Interviewer: A loop phenylalanine of the target, the XisI protein from Chloroflexota, meets all three binding loops of the starting nanobody.

The target sequence is: MDRIDDYVEVVRHAVADYANATTFQASTFFSQDDEHDIYSVIVVPDLPRPFPARVVVMARIVGENIVIDEDTTDRPLYEALLRRGIPREKIILAYAGEQPPASN

The nanobody starts as: QVKLEESGGGLVQAGRSLRLSCAASEHISSYEVLGWFRQAPGKERESVAVILVESDSTSYADSVKGRFTISRDNAKKTLYLQMNSLKPEDTAVYYCAAFNVFTLSKSSWGQGTQVTVSS

Computed backbone of the complex, before any changes:
Amino acid sequence: MDRIDDYVEVVRHAVADYANATTFQASTFFSQDDEHDIYSVIVVPDLPRPFPARVVVMARIVGENIVIDEDTTDRPLYEALLRRGIPREKIILAYAGEQPPASN
Amino acid sequence: QVKLEESGGGLVQAGRSLRLSCAASEHISSYEVLGWFRQAPGKERESVAVILVESDSTSYADSVKGRFTISRDNAKKTLYLQMNSLKPEDTAVYYCAAFNVFTLSKSSWGQGTQVTVSS
């Protein structure tokens, strides 16, 4: 439960806000996996096939880092996290090719 | 945002054809989805035909398959809907749209053009 205090709640709330976006011809769903500290938003298009569902935002808490695995939005999650007080050095933009700090 | 303007609607007898055009203010190939939608009185807006820009794949509502054809001309920034063998049930306001589903950005819509099919 320690991880739920500061970082987990900030990340969960920031990711969940994307599921509040107005979507036309699509449904958006917030999804979480508490066991692995994964928070995501999935878009399910309401269009004739073939238009697959996709994860549009995904963040994980890994140790003391926040790893953003996916962000296809026009409002980057990392900026939302910065506004909520998370230091930039804690944020790893995996979708953009950043790597977590190496283990010593 | 792209501006979209539909034209080509009107009153037509059942069994006849119409071609709708949608002029765009910018290149339509920069969007994920291009489509035609329609709304009949008292009904919800429904998808008629869409193009997935990346693959150039098309999809149609079951009610229009074999009768309607969506196409585009990127050089002219125009989306088309060829409507053949029209039925009274096709009576609706027709809208074109260009949008990106996965950016969670706002979609762009035209003002609509009325198609009325008399029996």

How should we read the results?

Designer: Every structure and change in binding is computed, with none measured. Numbering runs sequentially along each chain. Replacements are always in the binder, and each mutant is compared with the template, the best design so far.

Interviewer: With Y to F at position 31, would binding suffer?

Designer: No, it is predicted to hold about steady. Neither ring at this CDR1 position keeps a contact with the target, so the hydroxyl seems dispensable. The template keeps tyrosine.

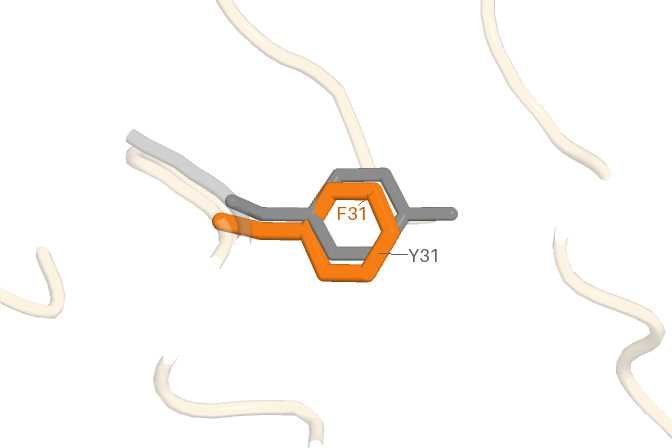
Y to F at position 31, old side chain gray and new orange, with no target residue (blue in close-ups) near enough to draw. Dashes in these pictures mark polar contacts in a single prediction; the text follows the consensus of the predictions, so the two can differ.

Interviewer: If L to Y at position 104 were the only difference, would binding remain the same?

Designer: No, predicted binding falls sharply. In CDR3, leucine rests against target Y18, V56 and T73, and its backbone hydrogen-bonds to target R75. The mutant has no reliable pose, perhaps because tyrosine is too large for that space.

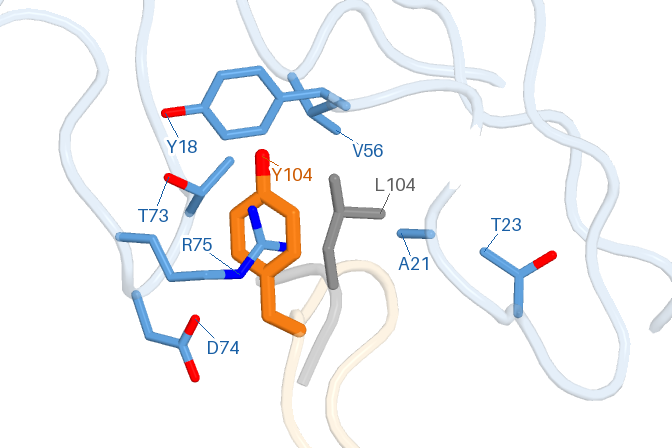
L to Y at position 104, overlaid on the template's pose near target Y18, V56 and T73.

Interviewer: In which direction do S to Y at position 105 and S to W at position 107 push binding?

Designer: Downward, in the prediction. These CDR3 serines only graze target D74 and F24, respectively, and with two bulky rings the binder cannot be placed confidently. Crowding is plausible, but either replacement could be responsible.

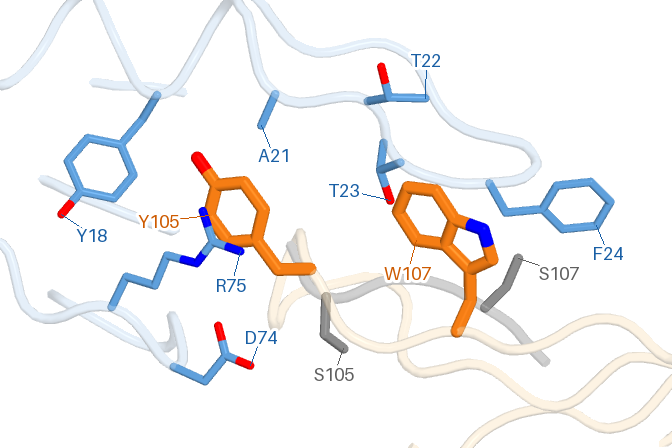
S to Y at position 105 and S to W at position 107, near target T23, F24 and D74.

Interviewer: Would V to M at position 101 hurt binding?

Designer: No, predicted binding improves, and this becomes the template. Valine in CDR3 touches target P45 and F51, while methionine touches target A26, P45 and L47. Its longer, flexible chain probably reaches further across this nonpolar patch.

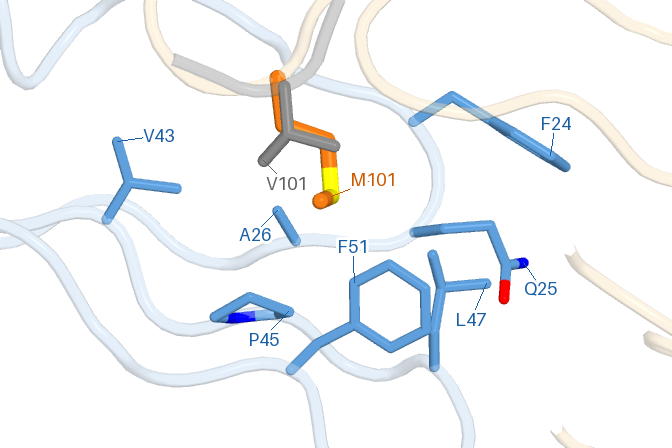
V to M at position 101, near target A26, P45, L47 and F51.

Interviewer: Would binding stay the same with I to Y at position 51 and S to D at position 107?

Designer: No, it is predicted to increase, and both are carried forward. Where serine only brushes target F24, aspartate lies against target T23 and hydrogen-bonds to it and to the F24 backbone. Binder R45 also gains target F24, while contacts around target L47 and P48 shift. Position 51 in CDR2 has no steady contact either way, so aspartate is the likelier cause, though the pair is not separated.

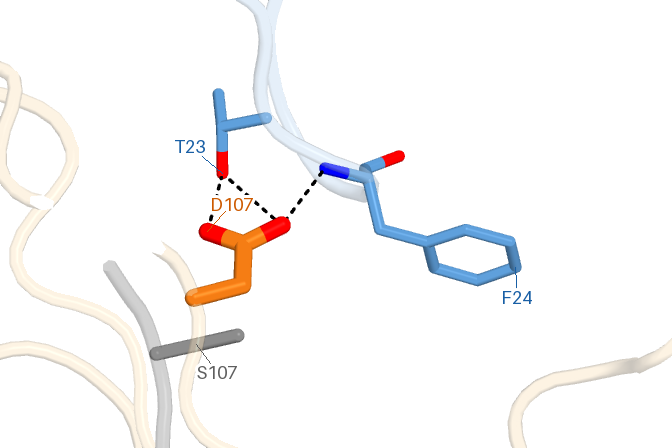
S to D at position 107, beside target T23 and F24.

Interviewer: Where does binding go with F to N at position 99, F to I at position 102 and L to D at position 104?

Designer: Steeply downward, as modelled. In the template, F99 covers target F24 and Q25, F102 nestles among target V43, P45, F51, R54 and V56, and L104 meets target Y18, A21, V56 and T73. No dependable pose remains, probably because so much hydrophobic surface goes at once.

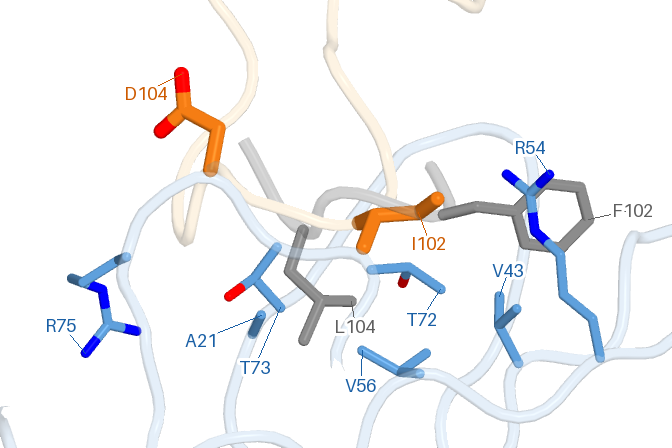
F to I at position 102 and L to D at position 104, near target V43, R54 and V56.

Interviewer: Would binding suffer from L to V at position 104?

Designer: Yes, severely, the prediction says, and the binder's placement becomes uncertain. Valine is hydrophobic but shorter, and may not span the gap between target Y18, A21 and V56. Since tyrosine also fares badly, the site seems to select for leucine's size and shape.

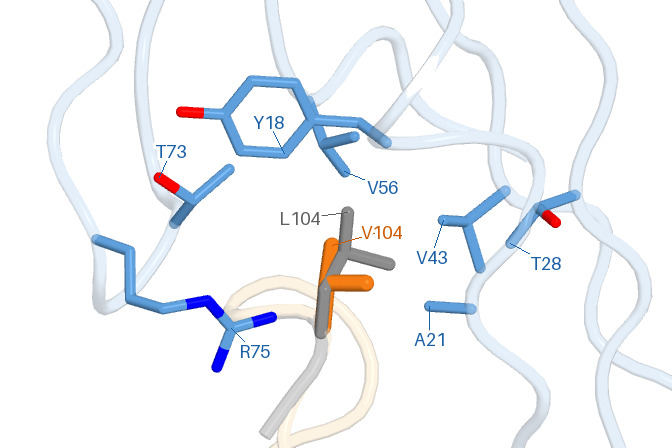
L to V at position 104, near target Y18, A21, V56 and T73.

Interviewer: If S to Y at position 57 were the only difference, would binding remain the same?

Designer: Yes, about the same in the prediction, so the template stands. Serine in CDR2 skims target R49, whereas tyrosine leans on target P48 and R49. Added contact does not always bring a benefit.

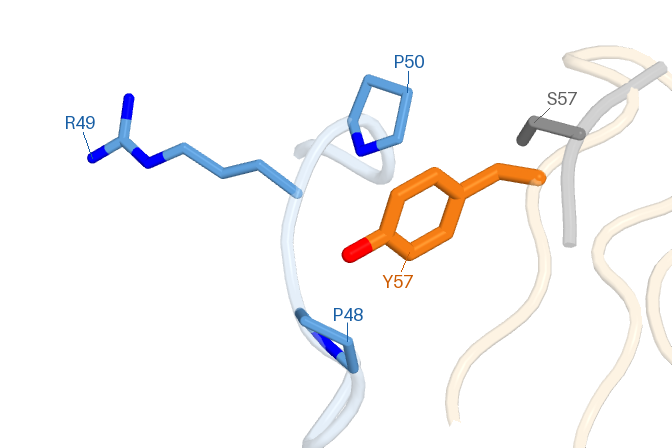
S to Y at position 57, beside target P48, R49 and P50.

Interviewer: Which way do V to L at position 33, S to Y at position 57 and T to S at position 103 push binding?

Designer: Upward, as computed, and all three enter the template. Position 33 in CDR1 still touches target L47, and Y57 only grazes target P48 and R49. Position 103 still meets target T73 and keeps its backbone hydrogen bond with target D74. These contacts do not explain the gain.

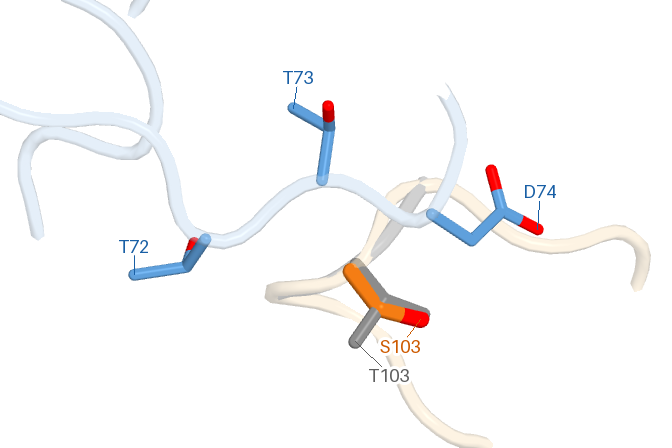
T to S at position 103, beside target T72, T73 and D74.

Interviewer: Would F to L at position 99 cost any binding?

Designer: Yes, predicted binding suffers. Phenylalanine covers target F24 and Q25, but leucine keeps only F24, and binder positions 33, 101 and 103 lose contacts too. The broad ring may help seat the surrounding loops.

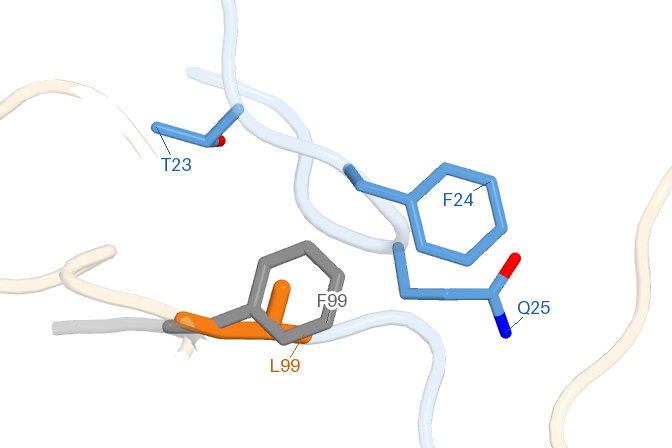
F to L at position 99, near target T23, F24 and Q25.

Interviewer: Would binding be unchanged by L to A at position 52?

Designer: No, it is predicted to rise, and alanine joins the template. Leucine in CDR2 touches target F51, while alanine touches both P50 and F51, and binder L33 gains target Q25. A smaller side chain may let the target loop settle closer.

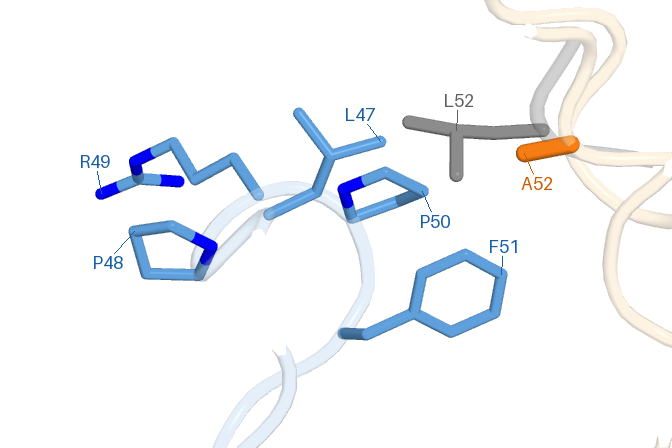
L to A at position 52, beside the target loop from L47 to F51.

Interviewer: In which direction do Y to I at position 57, S to P at position 105 and D to S at position 107 take binding?

Designer: Far downward, by prediction, with no trustworthy pose. The template has Y57 on target P50, S105 just reaching target D74, and D107 bonded to target T23 and F24. Losing those bonds could matter, as could proline constraining CDR3, but the effects cannot be separated.

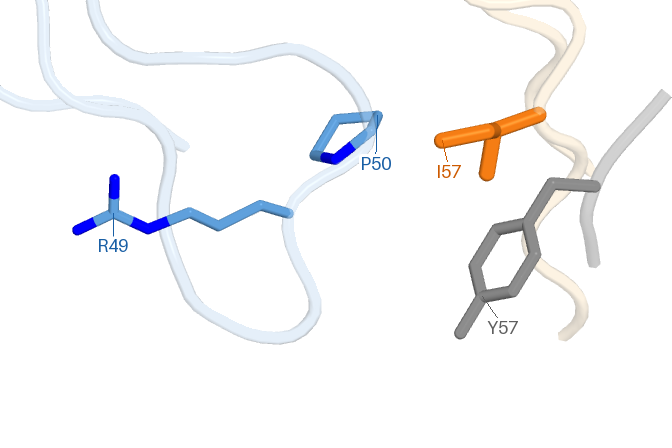
Y to I at position 57, near target R49 and P50.

Interviewer: With A to Y at position 52, would binding suffer?

Designer: Yes, the predicted loss is large. Tyrosine keeps target F51 but trades P50 for L47. Binder E32 and L33 both lose target F51, and a new salt bridge from binder E54 to target R54 does not compensate. Alanine outranks both leucine and tyrosine, suggesting that bulk here displaces the target loop.

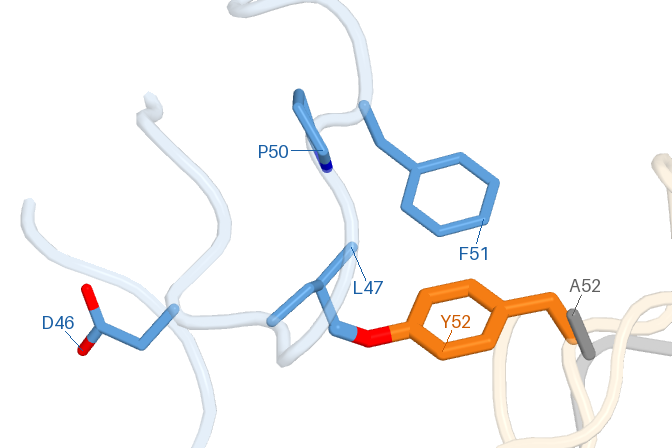
A to Y at position 52, near target L47, P50 and F51.

Interviewer: Would binding hold level with F to Q at position 102 and L to Y at position 104?

Designer: No, it is expected to drop greatly, and no convincing pose emerges. Glutamine removes the ring lying among target V43, P45 and F51. However, tyrosine at 104 is very damaging alone in the starting design, so glutamine's share is unknown.

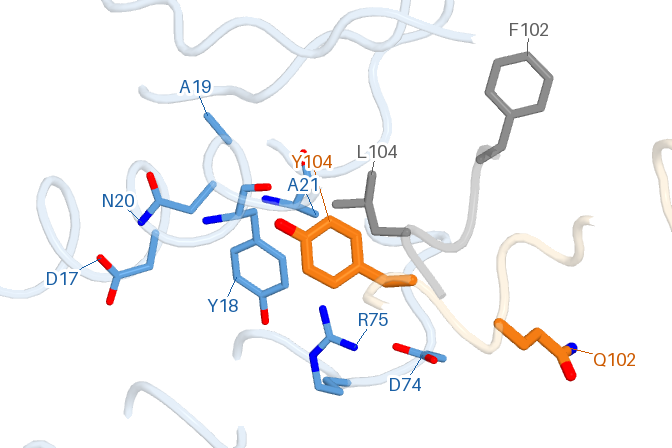
F to Q at position 102 and L to Y at position 104, overlaid on the template's pose near target Y18, A21 and R75.

Interviewer: Which way does binding move with M to V at position 101 and D to S at position 107?

Designer: Sharply downward, as modelled. Methionine now reaches target Q25, A26, P45 and F51, of which valine keeps only F51. Serine loses the hydrogen bonds to target T23 and F24. Both reversals plausibly loosen the hold on the same stretch of target.

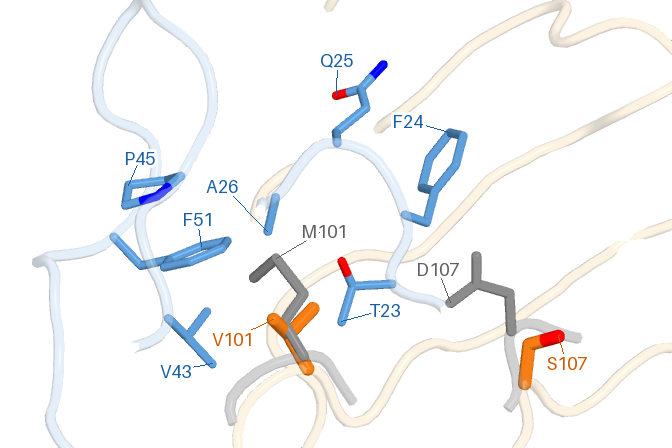
M to V at position 101 and D to S at position 107, near target T23, F24, Q25 and F51.

Interviewer: Would S to T at position 103 and D to P at position 107 harm binding?

Designer: Yes, heavily, in the prediction. Threonine preserves the contacts with target T73 and D74, but proline loses those with target T23 and F24. Binder framework residues F37 and R45 also lose target Q25 and F24, respectively. That points to position 107 without isolating it.

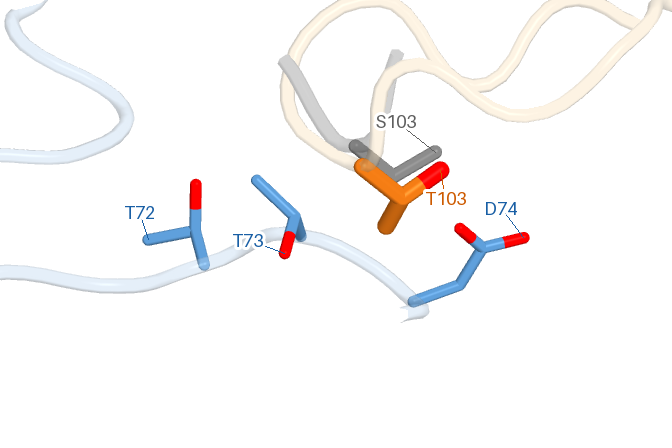
S to T at position 103, beside target T72, T73 and D74.

Interviewer: If L to V at position 33 were the only difference, would binding remain the same?

Designer: No, predicted binding decreases greatly. Leucine spans target Q25 and F51, while valine meets target L47 and F51. The extra length seems to link two target loops, an arrangement that appears once alanine occupies binder position 52.

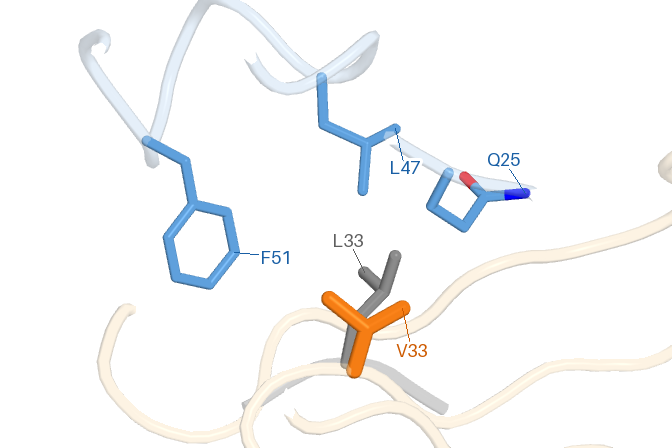
L to V at position 33, near target Q25, L47 and F51.

Interviewer: Which design comes out best?

Designer: The template that emerges from L to A at position 52, with a confidently modelled interface and far better predicted binding than the start. Its new residues are L33, Y51, A52, Y57, M101, S103 and D107.

Its sequence is: QVKLEESGGGLVQAGRSLRLSCAASEHISSYELLGWFRQAPGKERESVAVYAVESDYTSYADSVKGRFTISRDNAKKTLYLQMNSLKPEDTAVYYCAAFNMFSLSKDSWGQGTQVTVSS

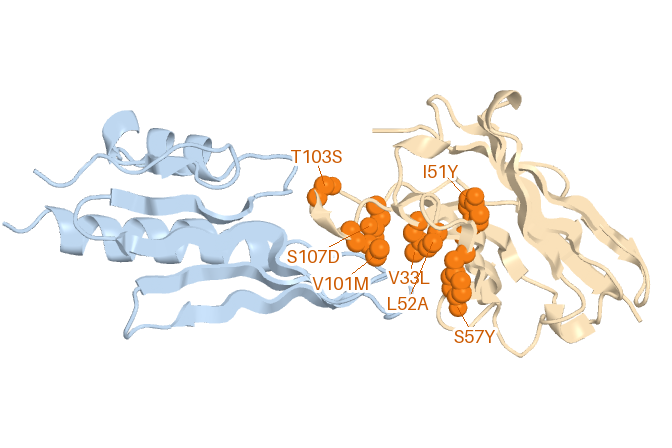
The final complex, target pale blue and binder pale orange, with side chains that differ from the start as orange spheres.

Interviewer: What does this target want from a binder?

Designer: The predictions favor a closely fitted hydrophobic CDR3. That means an aromatic ring at 99 over target F24 and Q25, a long, flexible methionine at 101 reaching target A26 and P45, and leucine at 104 against target Y18 and V56. Binder F102 sits centrally, though it is never replaced alone. Polar anchors complete the fit: the backbone at 103 pairs with target D74, and aspartate at 107 appears valuable for bonding to target T23 and F24.

Around target F51, they favor leucine's reach at 33 and alanine's small size at 52. They disfavor bulk at 52, smaller side chains at 33 or 99, valine or tyrosine at 104, and combinations that give up the aspartate at 107.